# Side-chain preferences of a nanobody modelled against TsaE

The target was the bacterial tRNA threonylcarbamoyladenosine biosynthesis protein TsaE: MPSRRLLADETATRTAGGKLARLVKPPLFVALKGELGAGKTTFAGGFAAGLGHKGAVASPTFAMVNEYRKLTPRVVHMDLYRAGPLDLPGLALEEYFEDAGAVCLVEWPENAGDLLPKDRLEVTLHHAKEGRTLAWHGTGARSKALAAKWRP

The starting binder was a nanobody of 121 residues: EVQLVESGGGVVQPGGSLRLSCAASGFTIGSFRMYWYRQAAGIERELIASIFPGLPPQYVKSVKGRFTISRDNSENTMYLQMNSLRAEDTGLYYCATYAYSEDLDLGDLHWGQGTLVTVSS

Structure prediction before any mutation:
């Protein structure tokens, strides 16, 4: 069963992302799942801030990809909201997903279909009556080890 | 749990129309990309259309202009309106999604059982 936690508010969601950021070593793929408005971009912002990013983080919905090349490790933040199945071949997503020096945070990862790395941390945010439910698990050896260490 | 149930298939003459339905449960259809696939005998399933909140639908060339994908969020149901049907449209039609609960991996599509469309002259 995936690990679960109730996140009381937006600050808790941001904090969870920041705590994950302090544990990561590249390469890492984080699949950020959840409905519209569930807090995925807030989580990604907390993650980037945990690595020292000082600016606002917005979802790259139109550009699809924001690269934070000055962070250590480098962060690639993707939002595949607009990626339909017919768009995937032209995006060359494998080059981002398989970058050994980066951590990928991907919103709407289901839109990448079979292109997703096999070893990934799946993070799900759902609306709850008060706040959000956070669930997480790994699918491979590296992501499972990370999932066991993370205390959001 | 995620469940998808297709309906509306049948036998129709070339040039005719059918409307397929995909009733969804276990998730909110308006929150996920939804797909229609079809499978002719002896061939792998092929994607034919997809729909996602707030974006124009996508269609493969063989159905574009003839088929219209839509959804009704209040009924948690997706539809495929198929016009100007041709013999090559014969096949088993499936709806599909990567929608999930907290416990599911994103690895595979969830499928319905399919509904048969036969276009015969």
């Amino acid at each position: 069963m995936p690990s679960r936690r109730l996140l009381a508010d937006e600050t808790a969601t941001r904090t969870a992302g920041g705590k994950l950021a302090r544990l990561v070593k590249p390469p890492l793929f984080v699949a950020l799942k959840g409905e519209l408005g569930a807090g995925k971009t807030t989580f990604a912002g907390g993650f980037a801030a945990g690595l020292g990013h000082k600016g606002a983080v917005a979802s790259p919905t139109f550009a699809m990809v924001n690269e934070y090349r000055k962070l250590t490790p480098r962060v690639v933040h993707m939002d595949l909201y607009r990626a339909g199945p017919l768009d995937l071949p032209g995006l060359a997503l494998e080059e981002y997903f398989e970058d050994a020096g980066a951590v990928c945070l991907v919103e709407w990862p289901e839109n990448a279909g079979d292109l997703l790395p096999k070893d990934r941390l799946e993070v799900t945010l759902h609306h709850a009556k008060e706040g959000r439910t956070l669930a997480w698990h790994g699918t491979g050896a590296r992501s499972k080890a990370l999932a066991a260490k993370w205390r959001p | 749990e995620v469940q998808l149930v297709e309906s509306g298939g049948g036998v129709v003459q070339p040039g005719g129309s059918l409307r397929l339905s995909c009733a969804a449960s276990g998730f909110t259809i308006g929150s996920f990309r939804m797909y229609w696939y079809r499978q002719a005998a002896g061939i792998e399933r092929e994607l034919i259309a997809s729909i996602f909140p707030g974006l124009p639908p996508q269609y493969v060339k063989s159905v574009k202009g003839r088929f219209t994908i839509s959804r009704d969020n209040s009924e948690n149901t997706m539809y495929l309106q198929m016009n100007s049907l041709r013999a090559e449209d014969t096949g088993l039609y499936y709806c599909a999604t990567y929608a999930y609960s907290e416990d599911l991996d994103l690895g595979d599509l969830h499928w319905g059982q399919g509904t048969l469309v036969t276009v015969s002259s």

At one side of the site, the binder's CDR2 and neighbouring residues met the target stretch from Tyr81 to Asp87. At the other, CDR3 lay across target strands bearing Arg4, Lys33, Glu122 and His126, and a helix bearing Glu110.

Every structure and binding effect described here was computed rather than measured. Each round applied one or more swaps to the incumbent, the best binder so far. Numbering is sequential along each chain and follows no antibody scheme.

## Round 1: p.Gln58Leu

In CDR2, Gln58 rested against target Gly84 and Leu86, hydrogen-bonding to the Leu86 backbone and to Asp87. Its swap to leucine underperformed the incumbent in the prediction. No reliable pose emerged, but leucine cannot form those side-chain bonds, which may have mattered in this background.

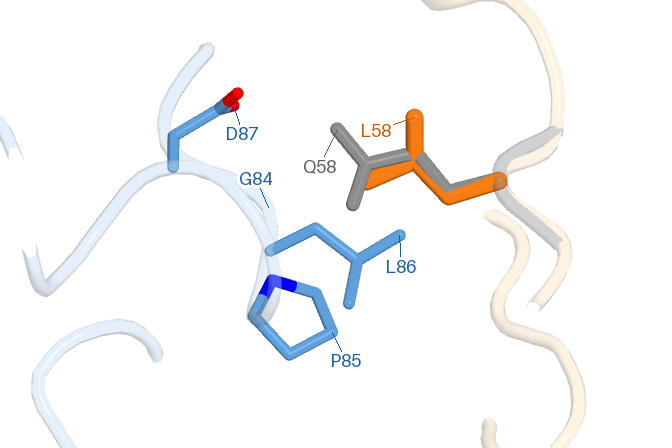
The p.Gln58Leu variant laid onto the earlier pose near target Gly84 to Asp87, with the old side chain gray, the new one orange and target residues blue. Dashes in these pictures mark polar contacts in a single prediction; only those that persist from model to model count as bonds in the text.

## Round 2: p.Asp105Ser

Asp105 in CDR3 hydrogen-bonded to target His137 and sat near the similarly charged target Glu122. Carrying serine there, the binder was predicted to be stronger and became the incumbent. Ser105 kept the hydrogen bond, so the gain probably came from relieving repulsion between two carboxylates.

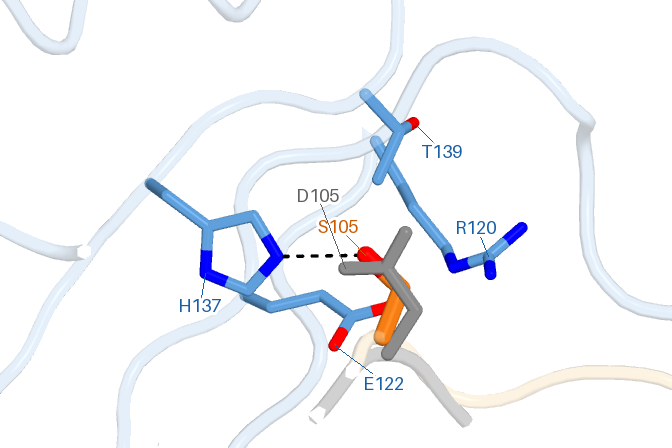
The p.Asp105Ser swap beside target Arg120, Glu122 and His137.

## Round 3: p.Gln58Glu

Glutamate replaced binder Gln58, the hydrogen-bond partner of target Leu86 and Asp87. Relative to the incumbent, this variant was expected to bind far worse, and it could not be placed with confidence. Exchanging a hydrogen-bond donor for a negative charge near target Asp87 was plausibly more than this version of the interface could absorb.

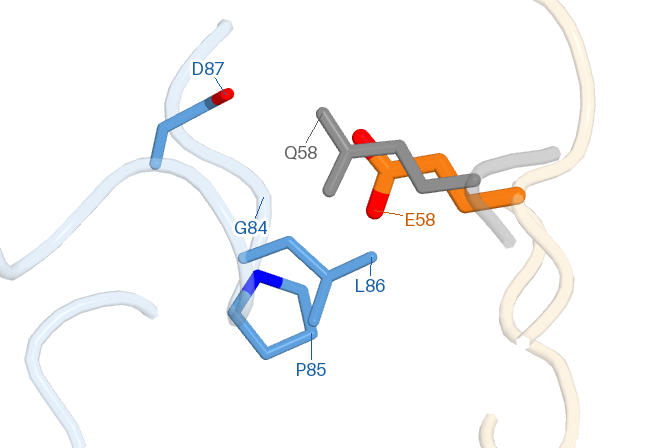
The p.Gln58Glu swap beside target Leu86 and Asp87.

## Round 4: p.Ser105Lys

Binder Ser105, bonded to target His137, was changed to lysine. In predicted binding, the swap fell below the incumbent. Its pose was uncertain, although a long cationic chain may have been crowded there or repelled by nearby target Arg120.

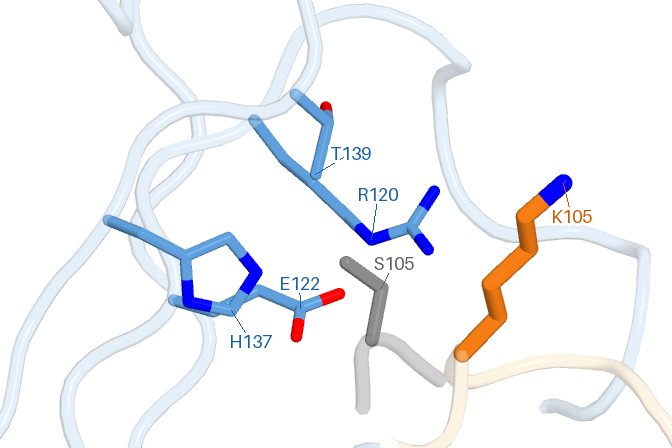
The p.Ser105Lys swap with target Arg120, Glu122 and His137.

## Round 5: p.Tyr100Leu, p.Asp103Ile and p.Leu106Tyr

Three CDR3 residues changed together. Tyr100 touched target Lys33 and Glu110 and bonded to the Gly34 backbone, while Asp103 formed a salt bridge with target Arg4. Leu106 nestled among target Lys33, Pro109, Glu110, Leu116 and Glu122, its backbone bonding to Arg120 and Glu122.

With these swaps, the binder was predicted to be far weaker than the incumbent, and no dependable pose resulted. Lost polar contacts or crowding at position 106 could have contributed, but no single swap could be blamed.

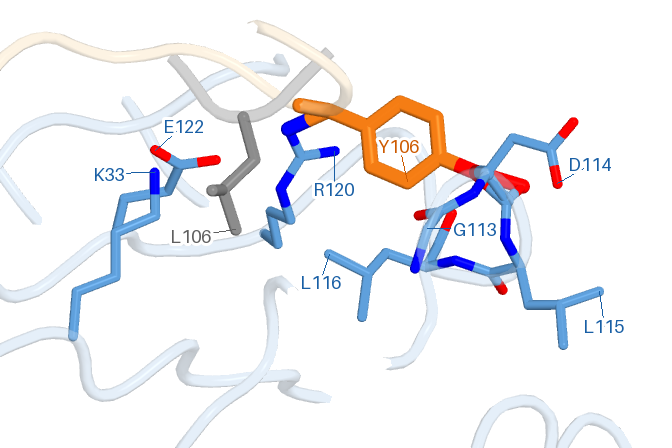
The p.Leu106Tyr swap among target Lys33, Leu116, Arg120 and Glu122.

## Round 6: p.Leu55Phe

Leu55 in CDR2 lay against target Tyr81 and Arg82. Compared with the incumbent, the phenylalanine variant was computed to bind far worse. Its placement remained unresolved; perhaps the larger, rigid ring did not fit where branched leucine had.

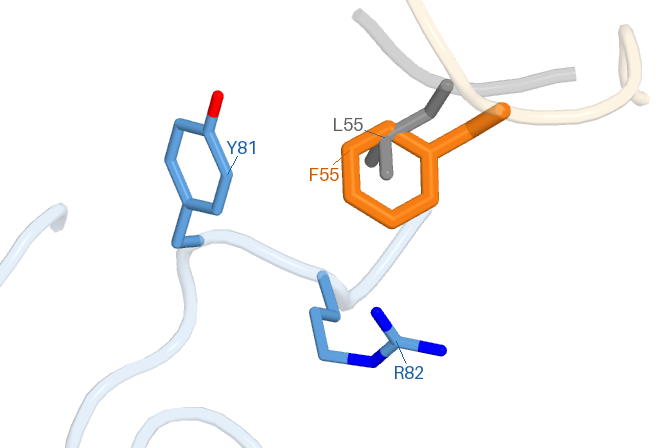
The p.Leu55Phe swap beside target Tyr81 and Arg82.

## Round 7: p.Glu102Asp

Glu102 in CDR3 formed a salt bridge with target Arg4, touched Thr124 and His126, and hydrogen-bonded to the latter. Shortening it to aspartate roughly matched the incumbent in the prediction, so glutamate stayed. Asp102 kept both polar interactions and leaned on target Arg4 and Ala135, suggesting that either acid could reach its partners.

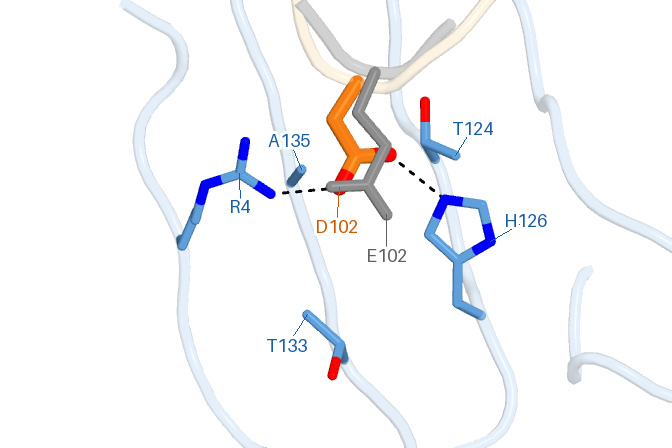
The p.Glu102Asp swap with target Arg4, His126 and Ala135.

## Round 8: p.Gln58Leu

Leucine again replaced binder Gln58, which still bonded to target Leu86 and Asp87, this time in the design containing Ser105. Carrying the swap, the binder was expected to be far weaker than the incumbent. It again lacked a trustworthy pose, consistent with these designs relying on the glutamine's hydrogen bonds.

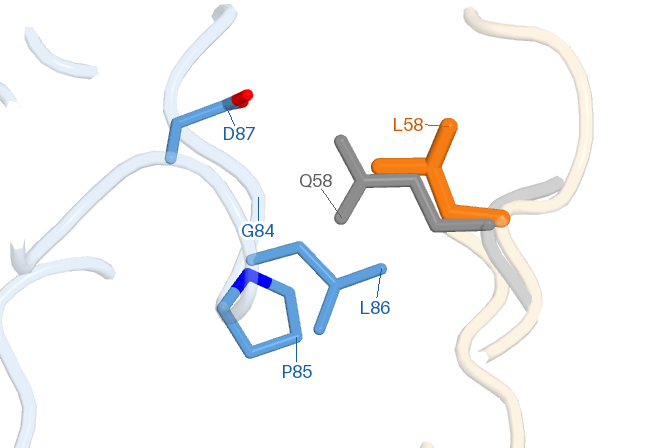
The p.Gln58Leu variant laid onto the earlier pose near target Gly84 to Asp87.

## Round 9: p.Pro53Leu

Pro53 in CDR2 made a backbone hydrogen bond to target Tyr81. Relative to the incumbent, the leucine variant was predicted to bind better and was carried forward. Leu53 packed against Tyr81 in place of that bond, and binder Arg33 gained a hydrogen bond to target Asn111. Nonpolar contact with the aromatic ring probably helped, as might releasing proline's constraint on the loop.

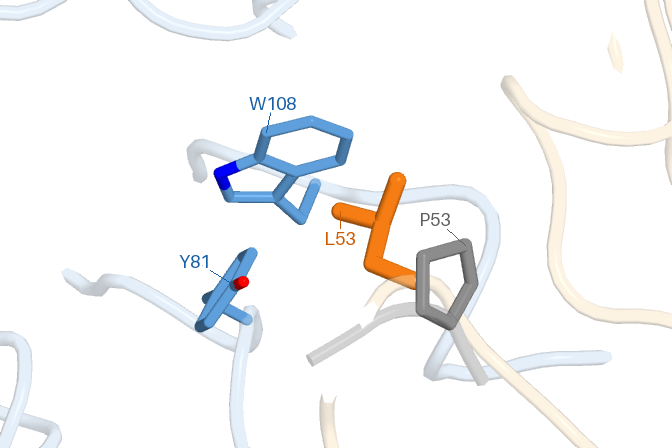
The p.Pro53Leu swap beside target Tyr81 and Trp108.

## Round 10: p.Ser105Pro

Proline replaced binder Ser105, the partner of target His137. The swap stood about level with the incumbent in computed binding, and serine was retained. Pro105 only grazed target Lys33, Glu122 and His137. Binder Asp103 also lost its bridge to target Arg4, and binder Leu106 its packing against target Glu122. Being compact and uncharged apparently mattered more at position 105 than hydrogen bonding.

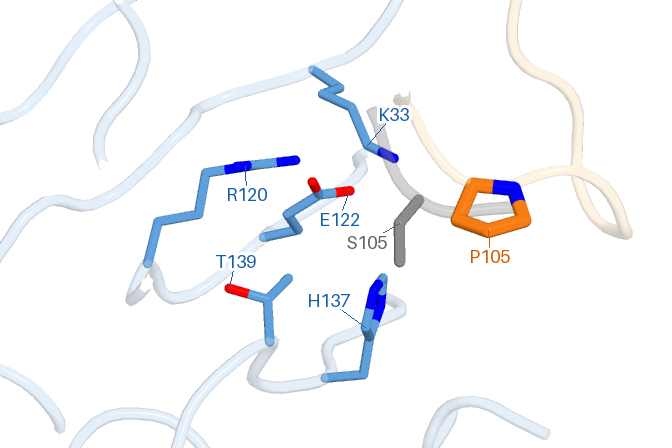
The p.Ser105Pro swap with target Lys33, Glu122 and His137.

## Round 11: p.Tyr100Trp

Binder Tyr100 contacted target Lys33 and bonded to the Gly34 backbone. With tryptophan there, the binder was predicted to be stronger and took over as incumbent.

Trp100 spread across target Lys33, Gly34, Glu110, Thr124 and His126 and hydrogen-bonded to Glu110. Binder Ser101 gained a backbone bond to target Lys33, and binder Glu102 gained contact with target Thr124 and Ala135. The broader indole probably covered this surface more fully while offering its NH to the acid.

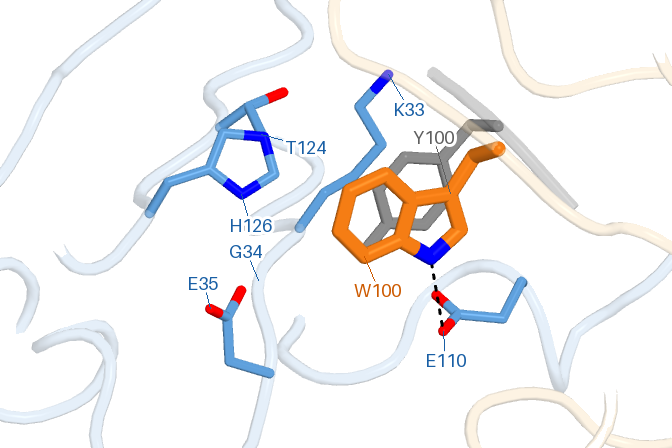
The p.Tyr100Trp swap among target Lys33, Gly34, Glu110, Thr124 and His126.

## Round 12: p.Gly54Asp, p.Gln58Glu and p.Asp108Val

Gly54 in CDR2 and Asp108 in CDR3 had no persistent target contacts, whereas binder Gln58 retained its bonds to target Leu86 and Asp87. Against the incumbent, the combination was expected to bind better, and all three swaps were kept.

Asp54 merely brushed target Tyr81, and Val108 made no lasting contact. Glu58 touched target Gly84 but lost the hydrogen bonds and lay near the like charge of Asp87. The contacts just gained by binder Ser101 and Glu102 disappeared. These changes did not explain the improvement. Since p.Gln58Glu alone had fared badly in round 3, its effect probably depended on, or was offset by, the surrounding sequence.

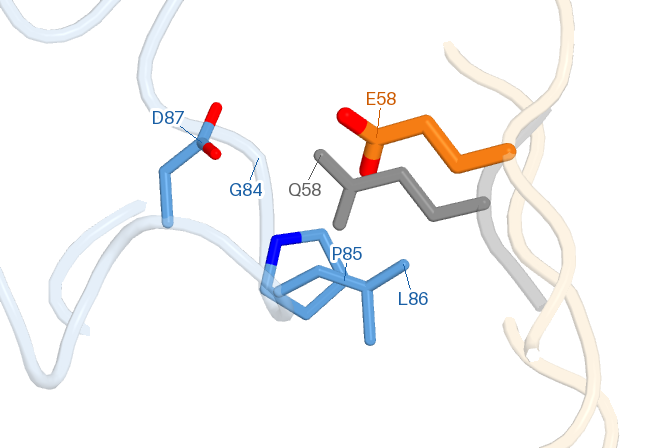
The p.Gln58Glu swap near target Gly84 and Asp87.

## Round 13: p.Phe32Tyr, p.Glu58Gln and p.Trp100Tyr

Phe32 in CDR1 touched target Glu110, binder Glu58 touched target Gly84, and binder Trp100 covered the patch around target Lys33 and Glu110. Together, the swaps fell far short of the incumbent in predicted binding.

Tyr32 had no stable contact, and Tyr100 did not reach target Thr124 or His126. Binder Tyr98 also lost a contact with target Asp114, acquired in round 12. Gln58 recovered its hydrogen bonds, and binder Leu106 gained a backbone bond to target Glu122. Lost packing may have outweighed these bonds, though the round could not separate the swaps.

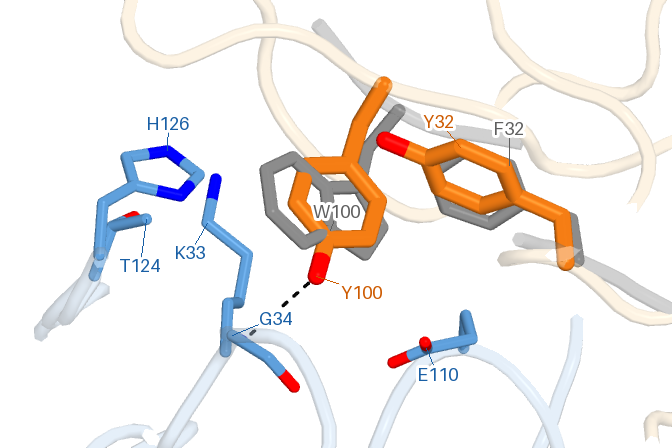
The p.Trp100Tyr and p.Phe32Tyr swaps with target Lys33, Glu110 and His126.

## Round 14: p.Trp100Gln

Glutamine replaced binder Trp100, which bonded to target Glu110 and covered the adjoining surface. Carrying this swap, the binder was modelled as far weaker than the incumbent. Gln100 scarcely reached target Lys33 and Glu110, and binder Tyr98 lost target Asp114, although binder Arg33 gained a bond to the target Ala83 backbone. A hydrogen-bond donor without a broad ring seemed insufficient.

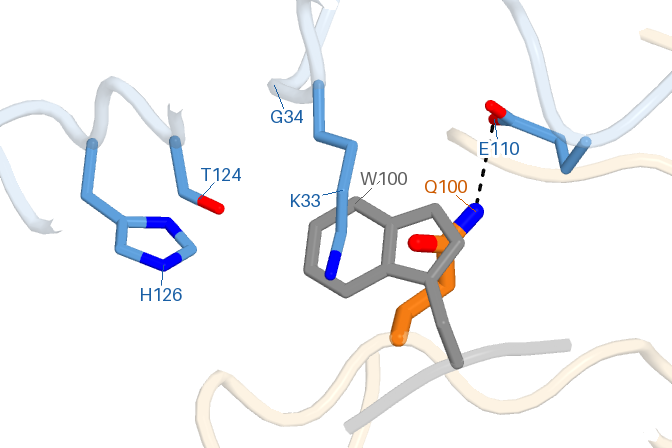
The p.Trp100Gln swap near target Lys33 and Glu110.

## Round 15: p.Glu58Val

Binder Glu58 lay against target Gly84, close to Asp87. Relative to the incumbent, the valine variant was predicted to bind about equally, so glutamate remained. Val58 rested on target Pro85 and Leu86, while binder Tyr98 gained contact with target Glu110 and binder Leu53 lost contact with target Trp108. Removing the repulsion brought no clear benefit, perhaps because these shifts cancelled or this design depended little on position 58.

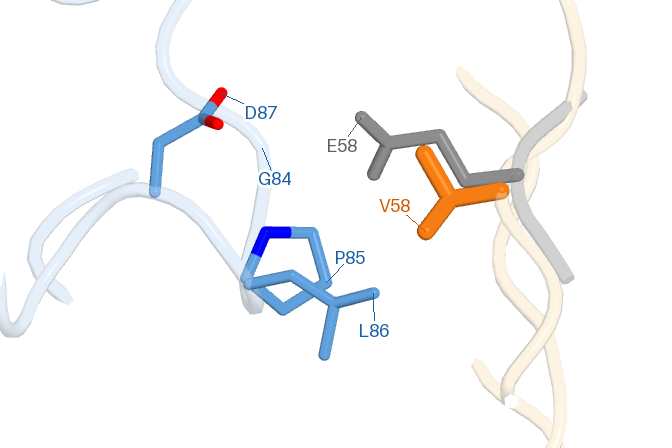
The p.Glu58Val swap beside target Pro85 and Leu86.

## Round 16: p.Trp100Tyr

Binder Trp100, whose contacts included target Glu110, Thr124 and His126, was changed to tyrosine on its own. The swap underperformed the incumbent in the prediction.

Tyr100 touched target Lys33 and Glu110 and bonded to the Gly34 backbone. Binder Ser101 and Glu102 gained contacts, while binder Tyr98 lost target Asp114. The smaller ring's reduced coverage probably explained the decline. The steeper fall in round 13 suggested that its other swaps had jointly added a cost.

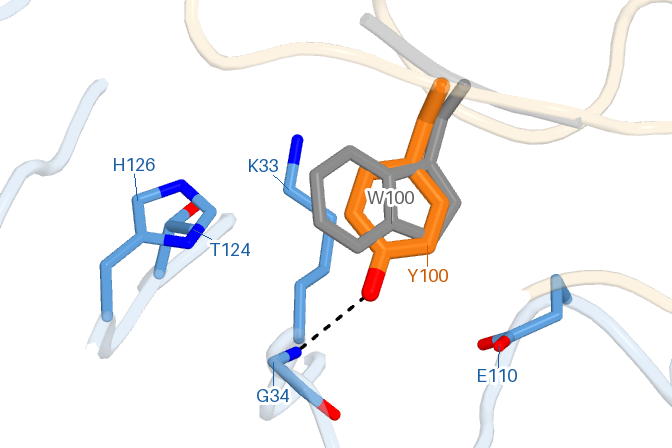
The p.Trp100Tyr swap among target Lys33, Gly34, Glu110 and His126.

## The final design and the target's preferences

The best design was that of round 12, predicted to bind far better than the start. It carried p.Pro53Leu, p.Gly54Asp, p.Gln58Glu, p.Tyr100Trp, p.Asp105Ser and p.Asp108Val.

Its sequence was: EVQLVESGGGVVQPGGSLRLSCAASGFTIGSFRMYWYRQAAGIERELIASIFLDLPPEYVKSVKGRFTISRDNSENTMYLQMNSLRAEDTGLYYCATYAWSEDLSLGVLHWGQGTLVTVSS

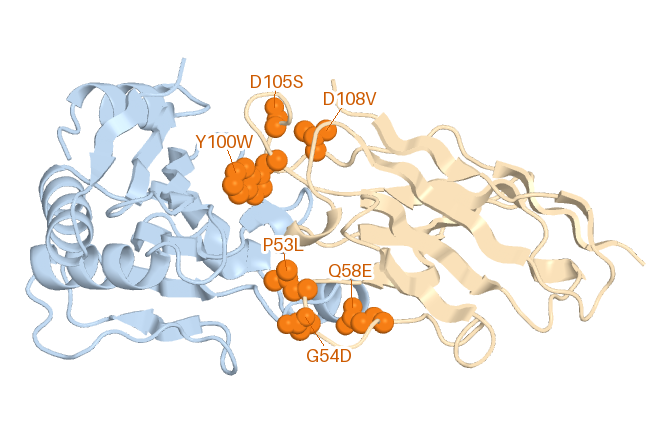
The final complex, with the target pale blue, the binder pale orange and side chains differing from the start as orange spheres.

In CDR3, the predictions favored a broad aromatic at position 100, with tryptophan ahead of tyrosine and far ahead of glutamine. They preferred a compact, neutral residue at 105 and accepted either acid at 102, facing target Arg4. In CDR2, they favored leucines at 53 and 55, against target Tyr81.

Binder Phe32, Phe52, Tyr98 and Leu106 also carried the modelled interface, as did Arg33, Tyr35, Leu47 and Ser50 around target Pro85, but none was varied alone. Position 58 depended on context: glutamine was preferred in the earlier designs, whereas glutamate and valine were comparable in the final one. The predictions argued against aspartate or lysine at 105, phenylalanine at 55, and giving up the indole at 100.